# A three-helix minibinder on the 97–102 loop and C-terminal end of gp16

## The starting design and its seat

The target is the Mu-like prophage protein gp16, and the sequence shown may be one domain of it. The binder is a 63-residue minibinder. Every structure and every outcome described here is computed, and no experiment stands behind any of them.

Target sequence: MAKETNAQRKARLIRLIHIGKNEIKMPESEYRTLIANVSQGKTSSKLLNMAQLETVLRHMKAQGFQVAVTTTNGQVSQQDQSAQQRKIRSLWLELHEMGVVRSPAESALNAYCVKYGGENWQNDVITMRDLIERLKRWKARFE

Starting binder sequence: DELLAIFRRLLASLRDPAHRRVARRVMREYERLYASAKDPEDRRRYRRRIKVLEYRLREAAAQ

The starting design lays helix 1 and helix 3 against two neighboring parts of the target: the stretch from E97 to R102, and the C-terminal end around F142. From helix 1, binder R8 forms a salt bridge with target E97, and L11 packs on G99. From helix 3, R48, K51, V52 and Y55 all pack on F142. R48 and V52 also reach M98, V52 touches G99, and K51 hydrogen-bonds to the backbone of E143. R56 hydrogen-bonds to the backbone of G99 and packs on R102, though the two arginines carry like charge. R15, in the loop after helix 1, also lies near R102.

## Around G99 and R102

The first design combines L11E, R56Q and L57A. Relative to the starting design, the edits are predicted to weaken the association with the target, so the start remains the working design. L11 packs on G99 and R56 holds the G99 backbone, while L57 has no steady target contact. The variant settles into no reliable pose, so its new contacts cannot be read. Placing a charged glutamate where a greasy leucine packs may contribute, but the edits are not separated.

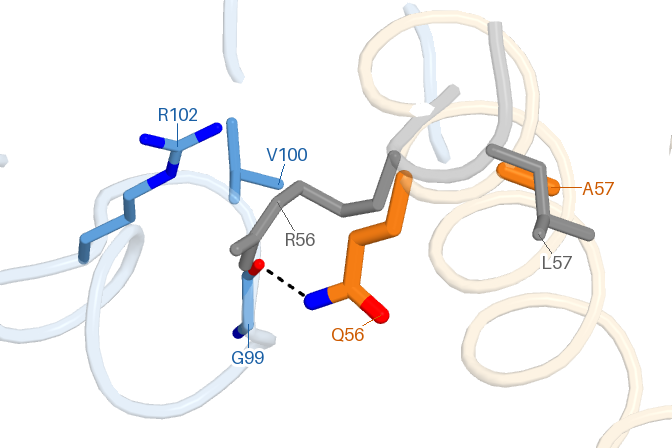
Close-up of R56Q and L57A, with the old side chains gray, the new ones orange and target residues G99, V100 and R102 blue. Each close-up shows one of several predicted models, with close polar atoms joined by dashes; some don't hold up in repeat predictions, and the text doesn't count them.

The next design carries E2P and S13L, both in binder loops. Following these edits, the modelled complex shows improved binding, and this becomes the working design. Neither position has a steady target contact before or after, and R48 even loses its packing on F142. The contacts therefore do not explain the gain.

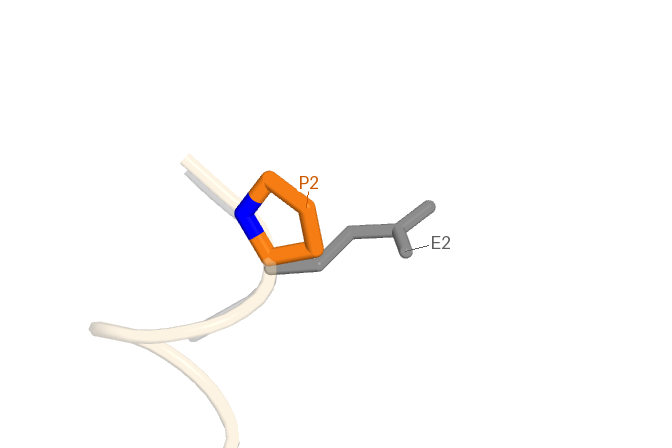
Close-up of E2P, with no target residue near enough to be drawn.

V52F, R56E and E59D come next, all on helix 3. For this variant, the predicted affinity declines sharply, and the edits are dropped. In the working design V52 packs on M98, G99 and F142, R56 holds the G99 backbone, and E59 forms a salt bridge with R102. None of these can be traced in the variant, which has no dependable pose. Phenylalanine is much bulkier than valine and may crowd a spot already in contact with three residues, though its partners could be equally responsible.

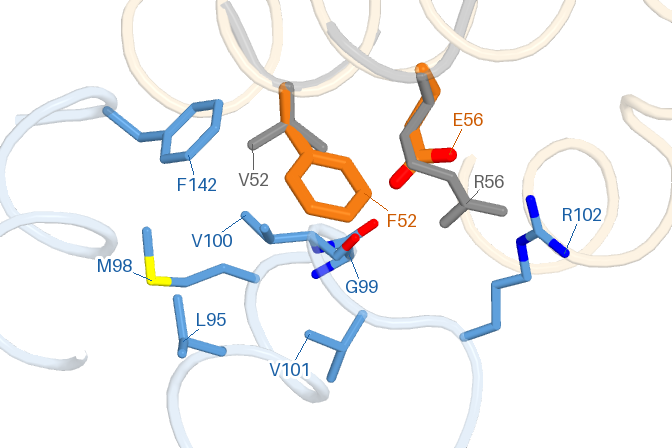
Close-up of V52F and R56E laid onto the earlier design's pose, with target residues L95, M98, G99, V100, V101, R102 and F142.

Another helix 3 design joins K51E, Y55R and R56M. For binding to the target, the combination is predicted to be strongly detrimental, and the working design stands. K51 packs on F142 and hydrogen-bonds to the E143 backbone, Y55 packs on V100 and F142, and R56 hydrogen-bonds to the G99 backbone. The model finds no trustworthy placement for the variant. One plausible factor is the charged arginine replacing an aromatic ring beside V100 and F142.

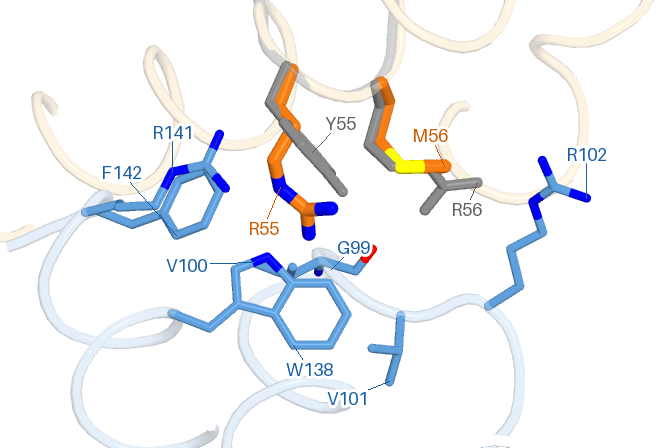
Close-up of Y55R and R56M laid onto the earlier design's pose, with target residues G99, V100, V101, R102, W138, R141 and F142.

## The M98 side and its neighbors

F7Y is a single edit on helix 1. Predicted affinity for the target, with the working design as reference, decreases, so F7 is kept. F7 only grazes M98, whereas Y7 hydrogen-bonds to the M98 backbone. R48 also regains F142, but L11 loses its packing on G99. That loss may outweigh the gains.

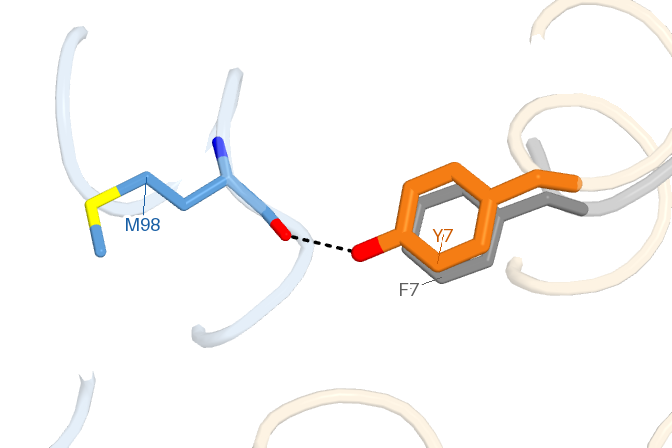
Close-up of F7Y beside target residue M98.

The following design pairs L11D with Y55M. Relative to the working design, these edits are predicted to weaken the association greatly, and they are not carried forward. L11 packs on G99, and Y55 on V100 and F142; the variant yields no pose from which replacements could be read. Aspartate brings charge to a greasy contact and methionine removes an aromatic ring, so either edit could plausibly do harm.

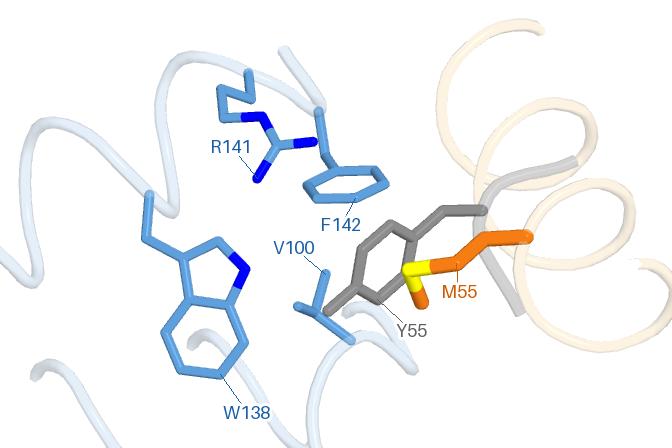
Close-up of Y55M with target residues V100, W138, R141 and F142.

F7I and E59W are tried together. Following these edits, the modelled complex shows severely impaired binding, and the working design is unchanged. F7 makes only its slight contact with M98, while E59 forms a salt bridge with R102. No reliable pose emerges for the variant. Tryptophan has no negative charge to offer R102, which may matter here, though F7I is not ruled out.

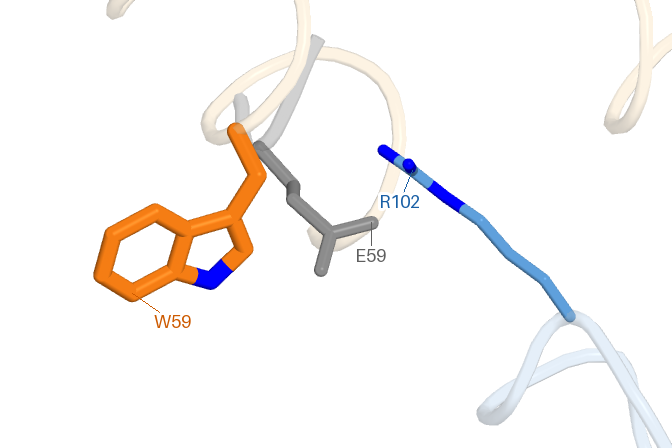
Close-up of E59W beside target residue R102.

R48M changes one side chain on helix 3. For this variant, the predicted affinity improves, and M48 enters the working design. R48 packs on M98 alone; M48 packs on both M98 and F142. An uncharged, flexible, oily side chain probably suits these two nonpolar neighbors better than a charged one.

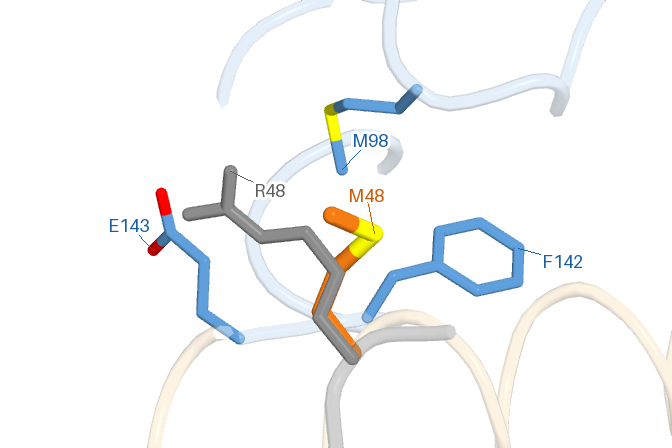
Close-up of R48M with target residues M98, F142 and E143.

The next design holds R8Q and V52I. For binding to the target, the pair is predicted to be detrimental, and it is set aside. I52 keeps the contacts of V52 with M98, G99 and F142 and adds V100. Q8, however, has no steady contact in place of the salt bridge from R8 to E97, and the E59 salt bridge with R102 also disappears. R15 and R56 no longer crowd R102 with like charge, although R56 now packs on it. The lost charge pairing is the likeliest reason for the decline.

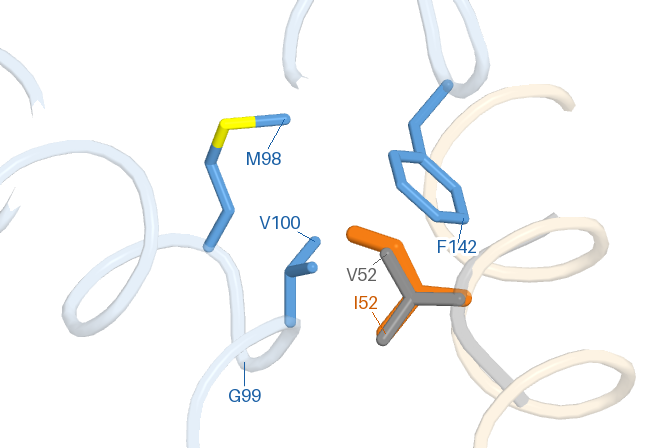
Close-up of V52I with target residues M98, G99, V100 and F142.

R9A, on helix 1, stands alone. Predicted affinity, with the working design as reference, is maintained, and R9 stays in place. Neither R9 nor A9 has a steady target contact, which fits the lack of effect.

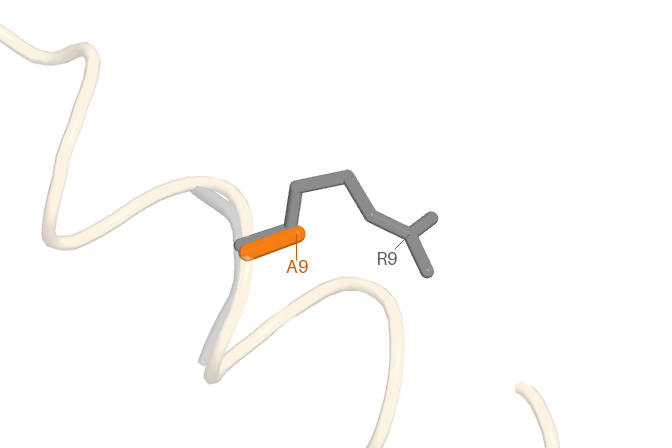
Close-up of R9A, with no target residue near enough to be drawn.

L11V and Y55F are combined next. Relative to the working design, they are predicted to weaken the association, and neither is kept. V11 still packs on G99 and F55 still packs on F142, while R15 and R56 now pack on R102. The listed contacts do not account for the decline. Phenylalanine lacks tyrosine's hydroxyl and valine is smaller than leucine, but nothing here tells the two effects apart.

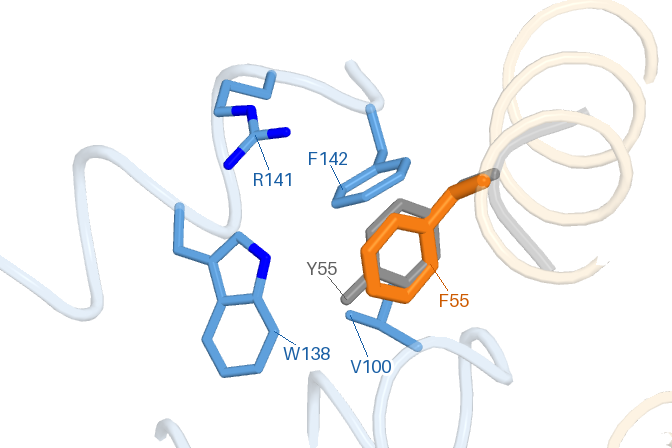
Close-up of Y55F with target residues V100, W138, R141 and F142.

## The helix 3 face against F142

R8N, K51W and R56E form the next design. Following these edits, the modelled complex shows severely impaired binding, so the working design remains. Before the change, R8 forms its salt bridge with E97, K51 packs on F142 and hydrogen-bonds to the E143 backbone, and R56 hydrogen-bonds to the G99 backbone. The variant's pose is too uncertain to show what follows. Asparagine cannot supply the positive charge that pairs with E97, one possible cause among three edits.

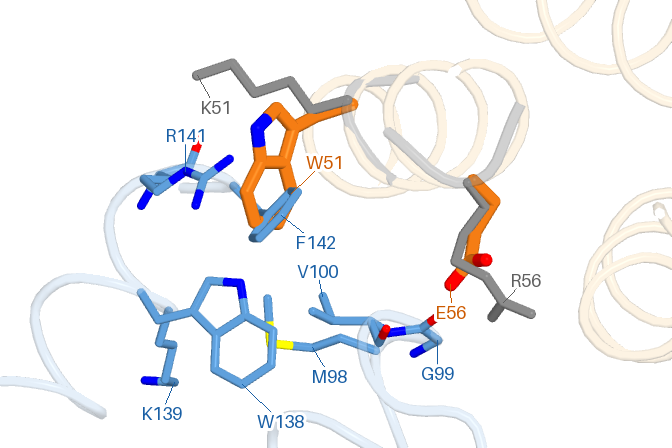
Close-up of K51W and R56E laid onto the earlier design's pose, with target residues M98, G99, V100, W138, K139, R141 and F142.

K51P and V52G fall side by side on helix 3. For this variant, the predicted affinity declines sharply, and both edits are discarded. K51 serves F142 and the E143 backbone, while V52 packs on M98, G99 and F142. No dependable pose results. Proline and glycine both disfavor a helix, so the segment presenting these contacts may itself be disturbed.

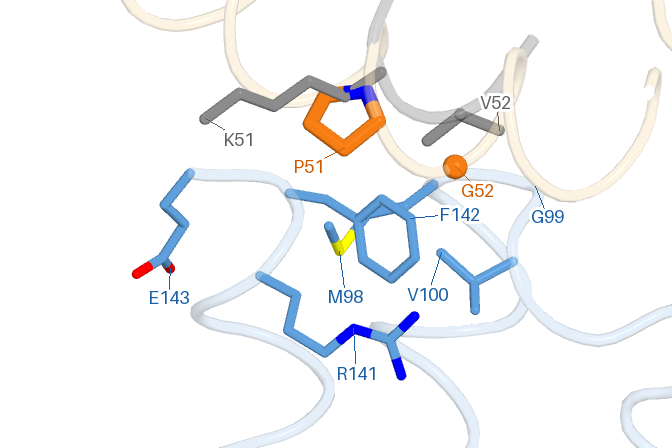
Close-up of K51P and V52G laid onto the earlier design's pose, with target residues M98, G99, V100, R141, F142 and E143.

F7V and Y55L make up another design. For binding to the target, the pair is predicted to be strongly detrimental, and the working design is retained. F7 lies lightly against M98 and Y55 packs on F142; the variant has no pose firm enough to compare. Both edits replace an aromatic ring with a smaller aliphatic group, which may cost contact, but their shares are unknown.

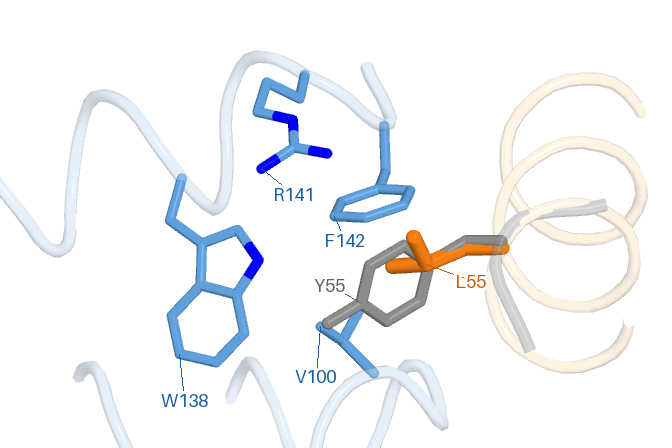
Close-up of Y55L laid onto the earlier design's pose, with target residues V100, W138, R141 and F142.

Y55R is now made by itself. Predicted affinity, with the working design as reference, decreases greatly, and Y55 is kept. Y55 packs on F142, and the arginine variant finds no reliable pose. With no other edit involved, the fall belongs to this substitution; a charged, non-aromatic side chain is probably a poor partner for F142.

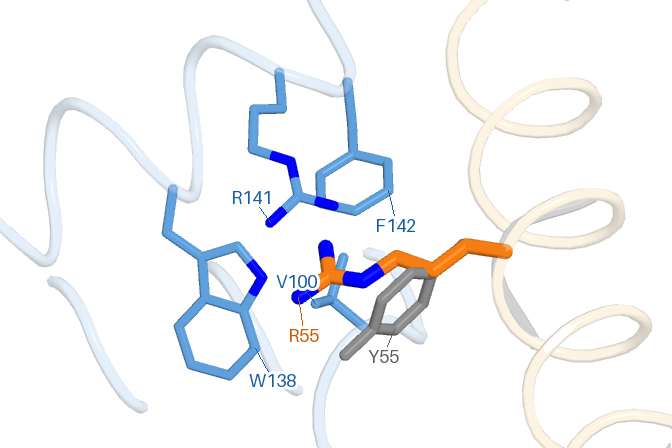
Close-up of Y55R laid onto the earlier design's pose, with target residues V100, W138, R141 and F142.

## Positions 5, 42, 45 and 57

A5P on helix 1 is joined by D42R and R45T on helix 3. Relative to the working design, the three edits are predicted to strengthen the association, and all are carried forward. None of the positions has a steady target contact before or after. The one listed change is that R15 no longer sits close to the like-charged R102, which may help slightly but hardly settles the cause.

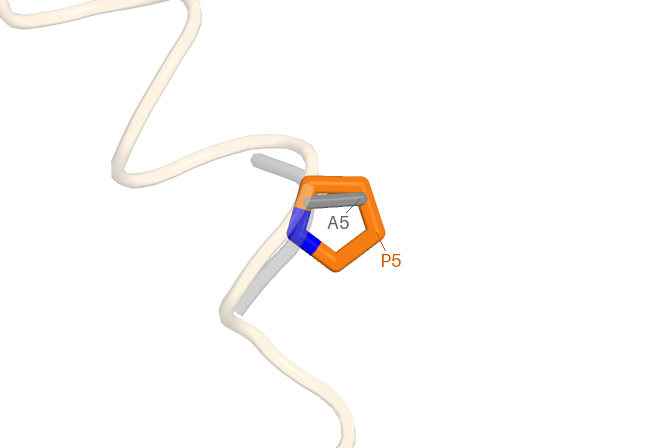
Close-up of A5P, with no target residue near enough to be drawn.

L57I is a single edit on helix 3. Following it, the modelled complex shows improved binding, and I57 joins the working design. Neither leucine nor isoleucine has a steady target contact, so the interface offers no explanation.

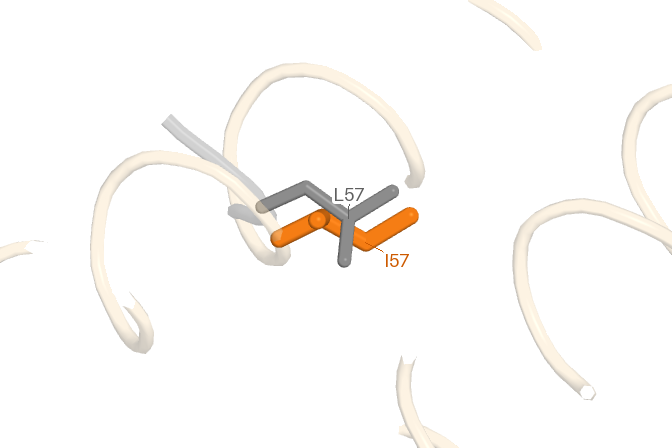
Close-up of L57I, with no target residue near enough to be drawn.

## The finished design

This last working design is the best overall, with predicted binding far stronger than that of the start. It carries E2P, A5P, S13L, D42R, R45T, R48M and L57I.

Final binder sequence: DPLLPIFRRLLALLRDPAHRRVARRVMREYERLYASAKDPERRRTYRMRIKVLEYRIREAAAQ

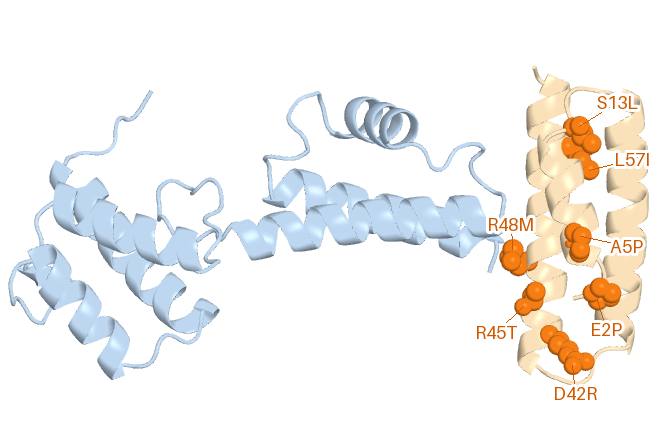
The whole final complex, with the target pale blue, the binder pale orange and the side chains that differ from the start shown as orange spheres.

## What this target wants from a binder

The predictions favor a helix 3 that presents a mostly nonpolar face to M98 and F142. Position 48 does better with methionine than arginine, a clean single-edit result. Position 55 favors tyrosine: arginine alone is predicted to be very damaging, while phenylalanine, methionine and leucine fail only in company. Position 52 appears to want a compact aliphatic side chain. Valine serves well, phenylalanine and glycine appear in failed combinations, and isoleucine keeps the packing but is never tested alone.

Charge seems to matter at the edges. R8 pairs with E97 and E59 with R102, and designs that replace either one do worse, always with other edits present. K51 and R56 combine side-chain hydrogen bonds to the target backbone with other contacts, and no substitute tried at either position helps, again only in combinations. On helix 1, L11 suits G99, and its acidic replacements appear only in weaker designs. F7 is best left alone, since even a tyrosine that gains a hydrogen bond is predicted to bind less well.

The predictions therefore advise against putting charge beside F142 at position 55, and against casually giving up the pairings with E97 and R102. Helix-disfavoring residues in the middle of helix 3 also look risky. Positions away from the target deserve attention too: several edits there are predicted to help, for reasons the contacts do not reveal.